Designing a minibinder against a Hymenobacter DUF4189 domain-containing protein

The target, a DUF4189 domain-containing protein from Hymenobacter: MKAFLFLAAFILFPLAKSNAQTAAYLCSQTGAYGYCYGNSNVNGCAYNMCVKYGGTSPYSVFSTSSKGYGALVVGTGSNGVRVIGASGGYSSGADAVNRAKNECISRGGQNIYVADTWNDQN

The starting design, a minibinder of 64 residues: MKKKAIVRVDVEIYDKKTGQRQRMGAESEEEVDEDEDVEYEEYEEYEEEDDIVYRRRYRRYRRR

This is the structural model for those sequences.
Amino acid sequence: MKAFLFLAAFILFPLAKSNAQTAAYLCSQTGAYGYCYGNSNVNGCAYNMCVKYGGTSPYSVFSTSSKGYGALVVGTGSNGVRVIGASGGYSSGADAVNRAKNECISRGGQNIYVADTWNDQN
Amino acid sequence: MKKKAIVRVDVEIYDKKTGQRQRMGAESEEEVDEDEDVEYEEYEEYEEEDDIVYRRRYRRYRRR
């Protein structure tokens, strides 16, 4: 019962207005990934999320300036390393998911699953 | 001997004044002891300050 370290007032990512962009970052060394949409600096946001959750050297897997449906798919490469595929800017969620799956598979992902889907209407 | 758990965080930030939504998420793997003490855990956090609504969900579960 100590989840009050400082108040947890985490309004550090406000201010994204009409910025319909998406980005995803992966750290192959640790298997951590991060993604963001709907703010003014999605690349920085996604990078920071990856670092915050264990990424030591994140690299960009996906970035788009288009709003719309997006998805993130996670898989495991043949070497046991995590891979991801992501998509954004689609007119339908099904297309976004299919694209993200194909992106993950093209990177060698096996045993894939859909980790998230969204519709960026900002 | 070691096992892995999945740690997953989802955050949504909603600006009531503009109607804008931000979403961010992350996932990582965590090594845990073999004694099967990895139970599904979920914790959710809601905060509101001014026109900003913050929702955060934390989940931890056994890697499949």
């Amino acid at each position: 019962m100590k989840a009050f370290l400082f108040l947890a007032a985490f309004i550090l990512f406000p201010l994204a207005k009409s910025n319909a962009q998406t980005a995803a970052y992966l750290c192959s060394q640790t298997g951590a990934y991060g993604y963001c949409y709907g703010n003014s600096n999605v690349n920085g946001c996604a990078y920071n999320m990856c670092v915050k959750y264990g990424g030591t050297s994140p690299y960009s897997v996906f970035s788009t300036s288009s709003k719309g449906y997006g998805a993130l798919v996670v898989g495991t490469g043949s070497n046991g390393v995590r891979v991801i595929g992501a998509s954004g800017g689609y007119s339908s969620g099904a297309d976004a998911v299919n694209r993200a799956k194909n992106e993950c598979i093209s990177r060698g992902g096996q045993n894939i699953y859909v980790a998230d889907t969204w519709n960026d209407q900002n | 001997m070691k096992k892995k758990a999945i740690v997953r965080v989802d955050v949504e930030i909603y600006d009531k004044k503009t109607g804008q939504r931000q979403r961010m998420g992350a996932e990582s793997e965590e090594e845990v002891d073999e004694d099967e003490d990895v139970e599904y855990e979920e914790y959710e956090e809601y905060e509101e300050e001014d026109d900003i609504v913050y929702r955060r969900r934390y989940r931890r579960y056994r890697r499949r």

The site centres on a target strand carrying Tyr33, Tyr35 and Tyr37, with which the binder's second strand pairs through backbone hydrogen bonds. Around it, the target presents a helix bearing Cys45, Met49 and Tyr53, and further strands bearing Arg82, Tyr113, Ala115 and Asp116. Every structure and outcome described here is computed rather than measured.

Each step makes one mutation in the binder and compares it with the running best, which at first is the starting design. A mutation is carried forward only if it improves on the running best.

Step 1. Does R8P, in the binder's first strand, improve or worsen binding to the target? Result: It is predicted to worsen it. Arg8 rests against target Ala115 and hydrogen bonds to its backbone, whereas the proline variant cannot be placed reliably on the target. Proline cannot donate that bond, and it also lacks the backbone NH used in strand pairing, so it may disturb the binder's own sheet.

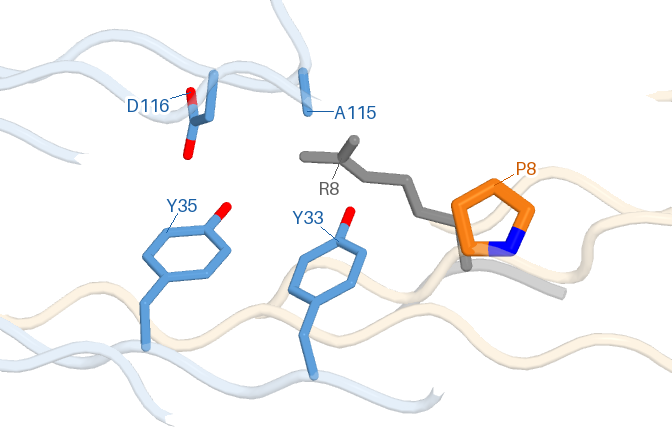
R8P, with the old side chain in gray, the new one in orange, and target Tyr33, Tyr35, Ala115 and Asp116 in blue. In every panel, a dashed line is a polar contact in that particular model; some don't hold up in repeat predictions, and the text doesn't count them.

Step 2. How does E49L, in the binder's third strand, affect the bound state? Result: The modelled bound state is essentially unaltered. Neither glutamate nor leucine keeps a lasting contact with the target. A hydrophobic side chain generally helps when it has a surface to bury against, and this one appears to find none.

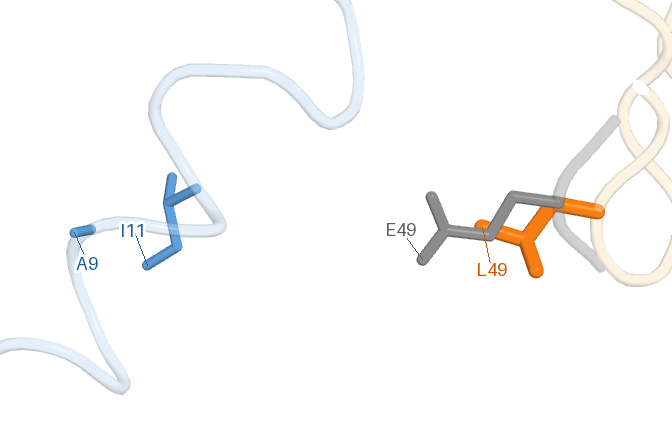
E49L, shown with target Ala9 and Ile11.

Step 3. Is E47V, also in the third strand, likely to make the binder stickier toward the target? Result: No, predicted binding is about the same. Position 47 does not engage the target consistently before or after the mutation. Valine is well suited to strands, but that brings no evident benefit here.

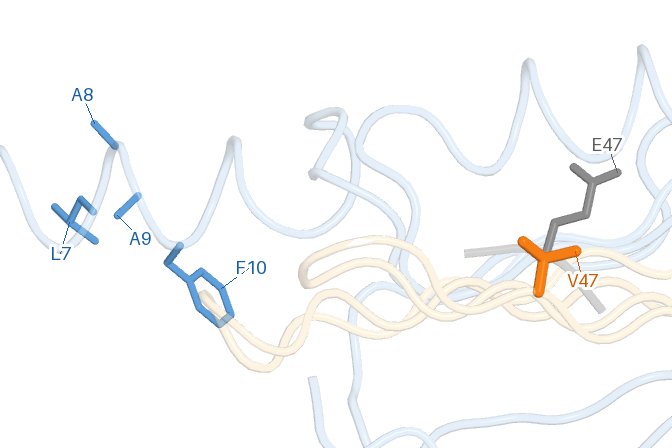
E47V, shown with target Leu7, Ala8, Ala9 and Phe10.

Step 4. Does E27R, in the binder's second strand, strengthen or weaken binding? Result: It is expected to weaken it. Glu27 pairs with the backbone of target Tyr33 and lies against that residue. It also hydrogen bonds to target Tyr33 and Tyr113 and forms a salt bridge with target Arg82. With arginine, no dependable binding arrangement emerges. Reversing the charge probably turns the attraction to Arg82 into repulsion, and it removes an acceptor for the tyrosine hydroxyls.

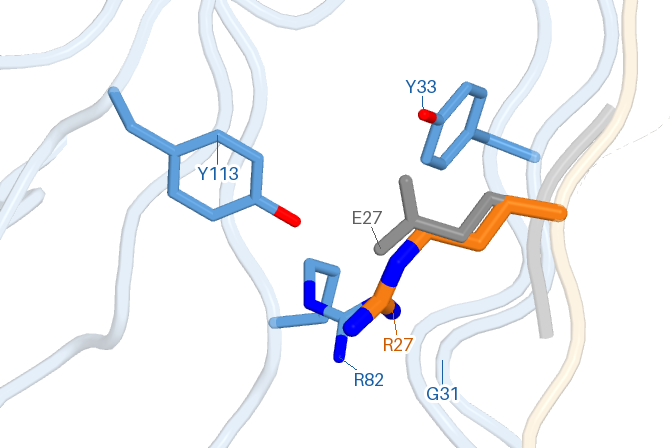
E27R, shown with target Gly31, Tyr33, Arg82 and Tyr113.

Step 5. What does I52G, in the binder's fourth strand, do to the bound state? Result: The bound state is predicted to be destabilised. Ile52 has no persistent contact with the target, yet the binder's placement becomes uncertain with glycine, so the contacts do not explain the loss. One possibility is that glycine, being flexible and a poor strand former, loosens the binder's fold.

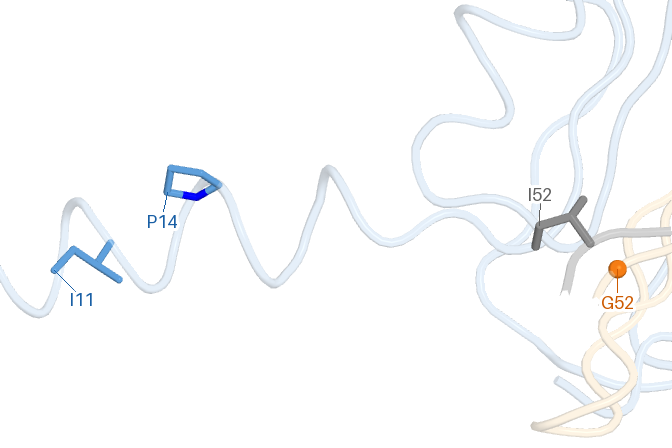
I52G, shown with target Ile11 and Pro14.

Step 6. Is E27D likely to make the binder hold the target more tightly? Result: No, the predicted hold is weaker. Aspartate keeps the negative charge, but the variant yields no trustworthy complex. Its side chain is one methylene shorter, which suggests that binder position 27 needs reach as well as charge to meet target Tyr33, Tyr113 and Arg82 together.

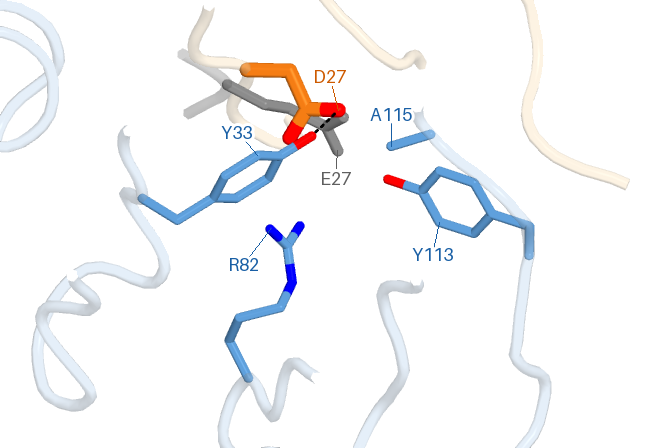
E27D, shown with target Tyr33, Arg82, Tyr113 and Ala115.

Step 7. Does I52Y improve or worsen binding? Result: Neither; it looks neutral in the prediction. Like isoleucine, tyrosine makes no sustained contact with the target. Elsewhere, binder Gln20 gains a hydrogen bond to the backbone of target Gly38, without evident benefit. Taken with step 5, this suggests that position 52 needs a substantial, strand-friendly residue for the sake of the binder's fold.

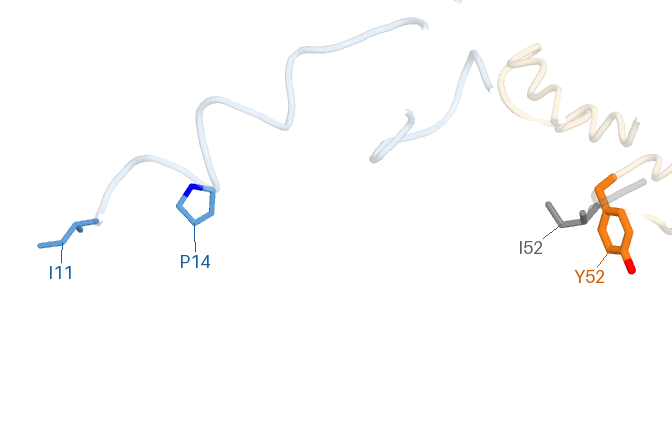
I52Y, shown with target Ile11 and Pro14.

Step 8. How would you characterise the impact of E49Q on the bound state? Result: The computed bound state is about as stable as before. Glutamine keeps the shape of glutamate without its charge, and it too finds no regular partner on the target. Binder position 49 thus accepts acidic, neutral polar and hydrophobic residues alike. The starting design remains the running best.

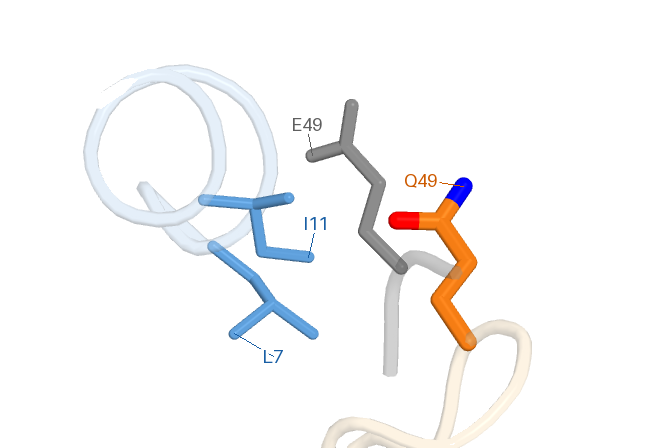
E49Q, with the old binder overlaid on the new pose, shown with target Leu7 and Ile11.

Step 9. Is E29D, in the second strand, likely to make the binder stickier? Result: Yes, it is predicted to be stickier, and E29D is carried forward. Glu29 both leans on target Arg82 and forms a salt bridge with it, while Asp29 keeps only the salt bridge. Elsewhere, binder Arg8 stops packing against target Ala115, and binder Arg63 comes near the like charge of target Arg82. None of this obviously explains a gain. The shorter side chain may make the same ion pair while giving up less freedom of movement.

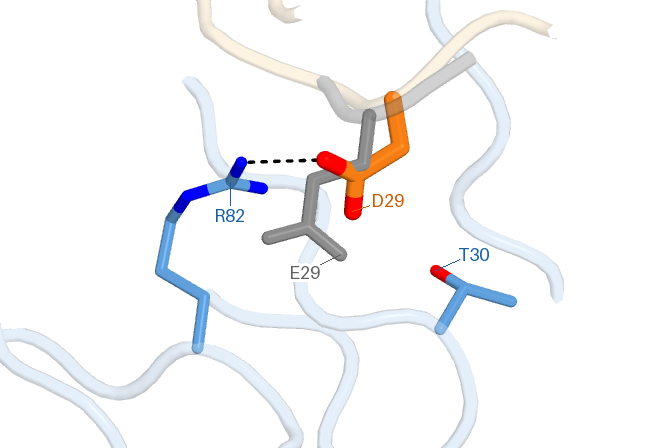
E29D, shown with target Thr30 and Arg82.

Step 10. Does A26L, in the binder's second strand, help or harm binding? Result: It harms predicted binding severely. The methyl group of Ala26 sits against Met49 and Tyr53 on the target helix, and the leucine variant finds no convincing fit. Although these neighbours suit a hydrophobic residue, there is probably too little room for leucine, which could push the paired strands apart.

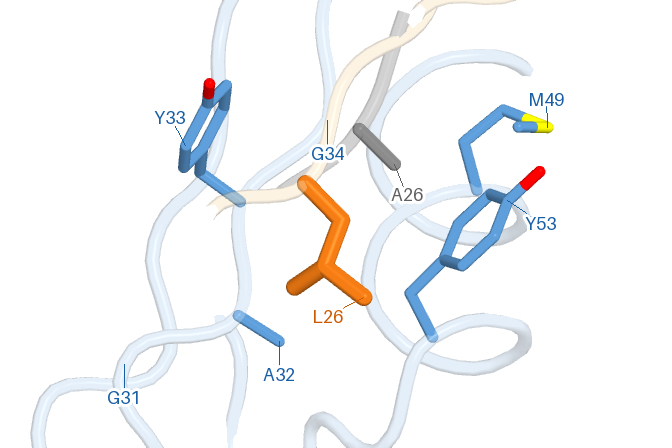
A26L, shown with target residues including Ala32, Tyr33, Met49 and Tyr53.

Step 11. How does E27D affect the bound state now that the binder carries Asp29? Result: The modelled bound state is greatly destabilised. In the running best, Glu27 retains its bonds to target Tyr33, Tyr113 and Arg82, and also packs against that arginine. Shortening it again leaves the binder without a reliable placement. The same substitution that helps at position 29 hurts at position 27, presumably because the distances to be spanned differ.

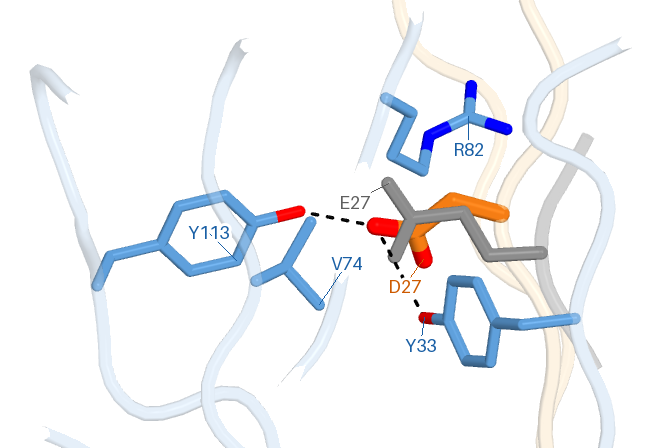
E27D, shown with target Tyr33, Val74, Arg82 and Tyr113.

Step 12. Is G25F, in the second strand, likely to tighten the binder's grip? Result: No, the predicted grip is about the same, so glycine stays. Gly25 pairs with the backbone of target Tyr35. Phenylalanine preserves that pairing and adds packing against target Tyr33 and Tyr35. There is evidently room for a ring, though the contacts do not show why the extra packing brings no gain. Neighbouring side chains in a strand point opposite ways, which may explain the contrast with binder position 26.

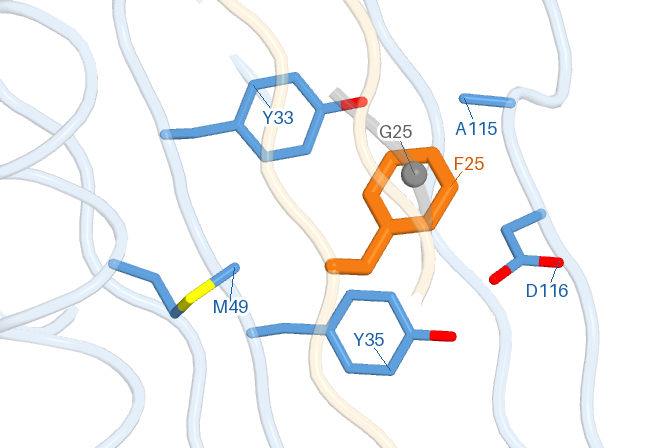
G25F, shown with target Tyr33, Tyr35, Met49, Ala115 and Asp116.

Step 13. Does R8W improve or worsen binding? Result: It is predicted to improve it, and R8W joins E29D in the running best. Before this mutation, Arg8 hydrogen bonds to target Tyr35. Tryptophan also bonds to Tyr35, and lies against target Asp116 as well. Elsewhere, binder Glu12 gains a hydrogen bond to target Tyr37, binder Arg23 gains one to the backbone of target Thr117, and binder Arg57 forms a salt bridge with target Asp116. Binder Ser28 loses its bond to the backbone of target Tyr53. The indole combines a hydrogen bond donor with a broad, rigid face, and may help seat the surrounding interface.

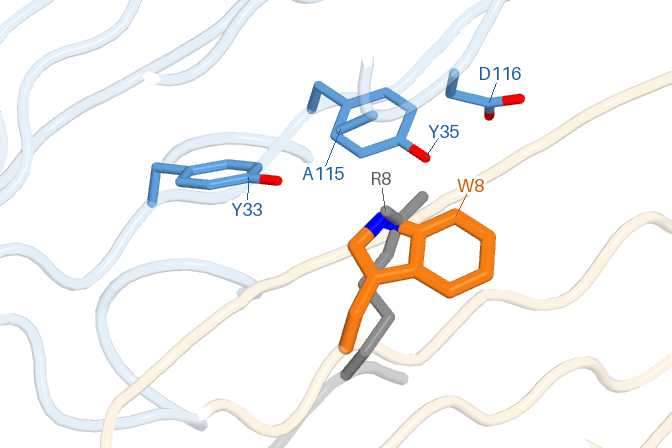
R8W, shown with target Tyr33, Tyr35, Ala115 and Asp116.

Step 14. What does D29E, which restores the binder's original glutamate, do to the bound state? Result: The bound state is predicted to be much less stable. Glutamate keeps the salt bridge with target Arg82 and packs against it again, while binder Arg63 is no longer close to that like charge. These changes look harmless or even helpful, so they do not account for the loss. The outcome does agree with the preference for aspartate in step 9.

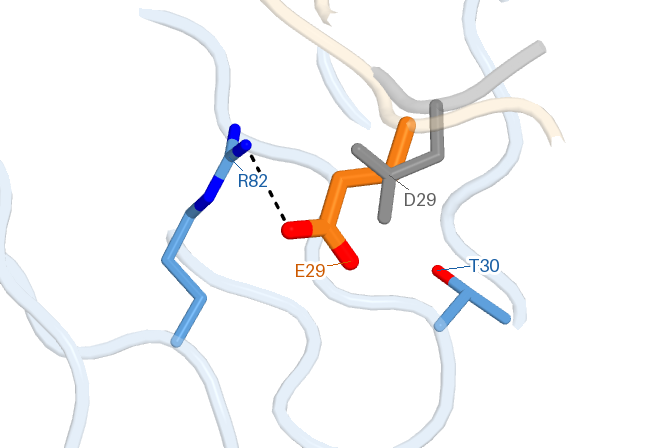
D29E, shown with target Thr30 and Arg82.

Step 15. Is S28T, in the second strand, likely to make the binder stickier? Result: No, it is expected to be far less sticky. Ser28 rests against target Tyr53. Threonine keeps that contact and adds a hydrogen bond to the same residue's backbone, but binder Trp8 loses its bond to target Tyr35. The extra methyl group may shift the binder against the helix, making a local bond at the expense of the wider fit.

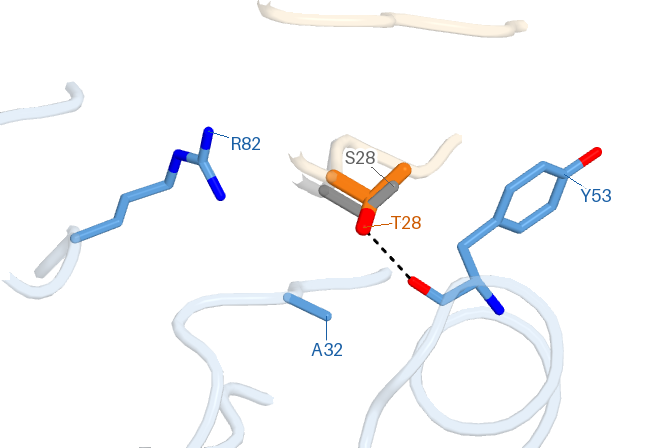
S28T, shown with target Ala32, Tyr53 and Arg82.

Step 16. Does E12D, in the binder's first strand, strengthen or weaken binding? Result: It strengthens predicted binding, and E12D is carried forward with R8W and E29D. Glu12 hydrogen bonds to target Tyr37, whereas Asp12 only grazes it. Meanwhile, binder Arg21 comes to lie against that tyrosine. The shorter acid may make room for this packing, which could be worth more than the lost hydrogen bond.

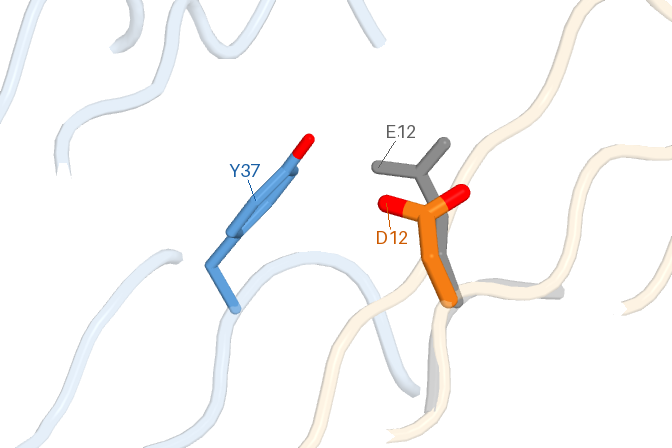
E12D, shown with target Tyr37.

Step 17. How would you characterise the impact of R23F, in the binder's second strand, on the bound state? Result: The computed bound state is strongly destabilised. Arg23 pairs with the backbone of target Tyr37 and packs against that residue, while forming a salt bridge with target Asp116 and a hydrogen bond to the backbone of target Thr117. The phenylalanine variant has no well-defined position on the target. Its ring could supply packing but neither of the polar side-chain interactions, which is the likely reason for the loss.

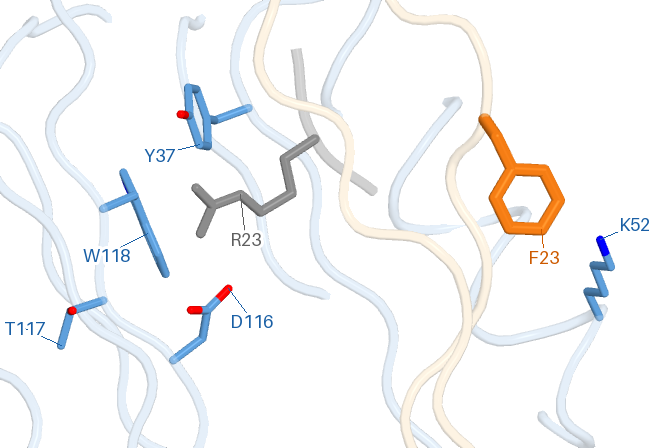
R23F, with the variant overlaid on the earlier design's pose, shown with target Tyr37, Lys52, Asp116, Thr117 and Trp118.

Step 18. Is D29E likely to make the binder stickier now that it carries Asp12? Result: No, predicted binding is far weaker. Glutamate again adds packing to the salt bridge with target Arg82. This time binder Glu27 loses its own packing against Arg82, and binder Met24 gains contact with target Cys36. The two glutamates may compete for the arginine, but step 14 shows no such loss at Glu27, so that is at most a partial explanation.

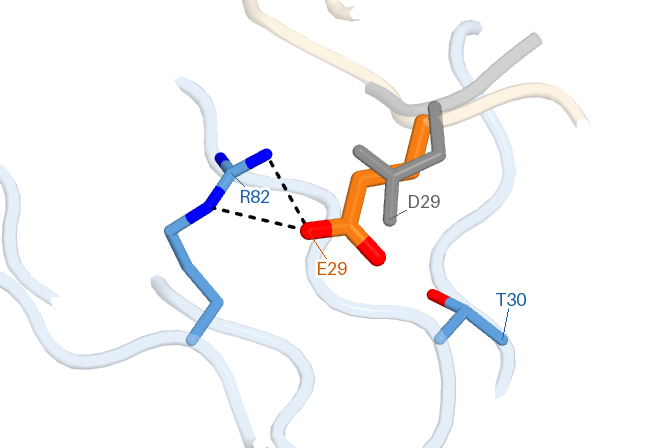
D29E, shown with target Thr30 and Arg82.

Step 19. Does R59S, in the binder's fourth strand, improve or worsen binding? Result: It is predicted to worsen it greatly. Arg59 hydrogen bonds to the backbone of target Ala115, while serine makes no lasting contact. Binder Trp8 also loses its bond to target Tyr35, binder Tyr61 its packing against target Tyr113, and binder Arg63 its bond to the backbone of target Gly80. Binder Met24 gains contact with target Cys36, which does not compensate. The long arginine probably anchors this part of the binder's sheet across a gap that serine cannot span.

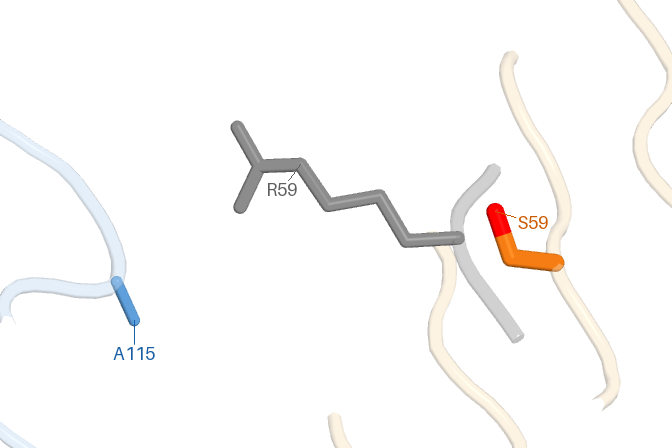
R59S, shown with target Ala115.

The best design overall carries R8W, E12D and E29D. It is predicted to bind far better than the starting design, and its interface is modelled with confidence.

Its sequence: MKKKAIVWVDVDIYDKKTGQRQRMGAESDEEVDEDEDVEYEEYEEYEEEDDIVYRRRYRRYRRR

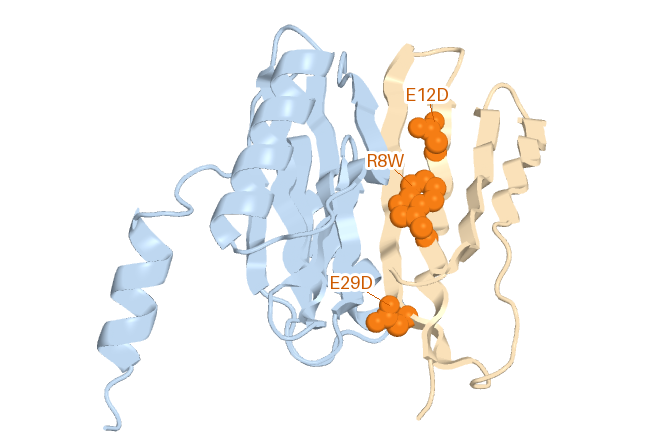
The whole final complex, with the target in pale blue, the binder in pale orange, and the side chains that differ from the start as orange spheres.

Against this target, the predictions favor a binder strand whose positions 23, 25 and 27 pair with the backbones of target Tyr37, Tyr35 and Tyr33. Along it, they favor arginine at 23 to reach target Asp116 and Thr117, and two acids of particular lengths beside target Arg82: glutamate at 27 and aspartate at 29. Facing the target helix, the small binder residues Ala26 and Ser28 are preferred, while position 25 accepts glycine or phenylalanine. Binder Val9 and Met24 also lie against that helix, though no step tests them.

On the binder's other strands, the predictions favor tryptophan at 8 beside target Tyr35 and Asp116, the shorter acid at 12 near target Tyr37, and arginine at 59 to reach the backbone of target Ala115. The mutations tried at binder positions 47 and 49 make little difference. The predictions argue against proline at 8, glycine at 52, added bulk at 26 or 28, a shortened or positive side chain at 27, a longer acid at 29, and giving up the long, charged side chain at 23 or 59.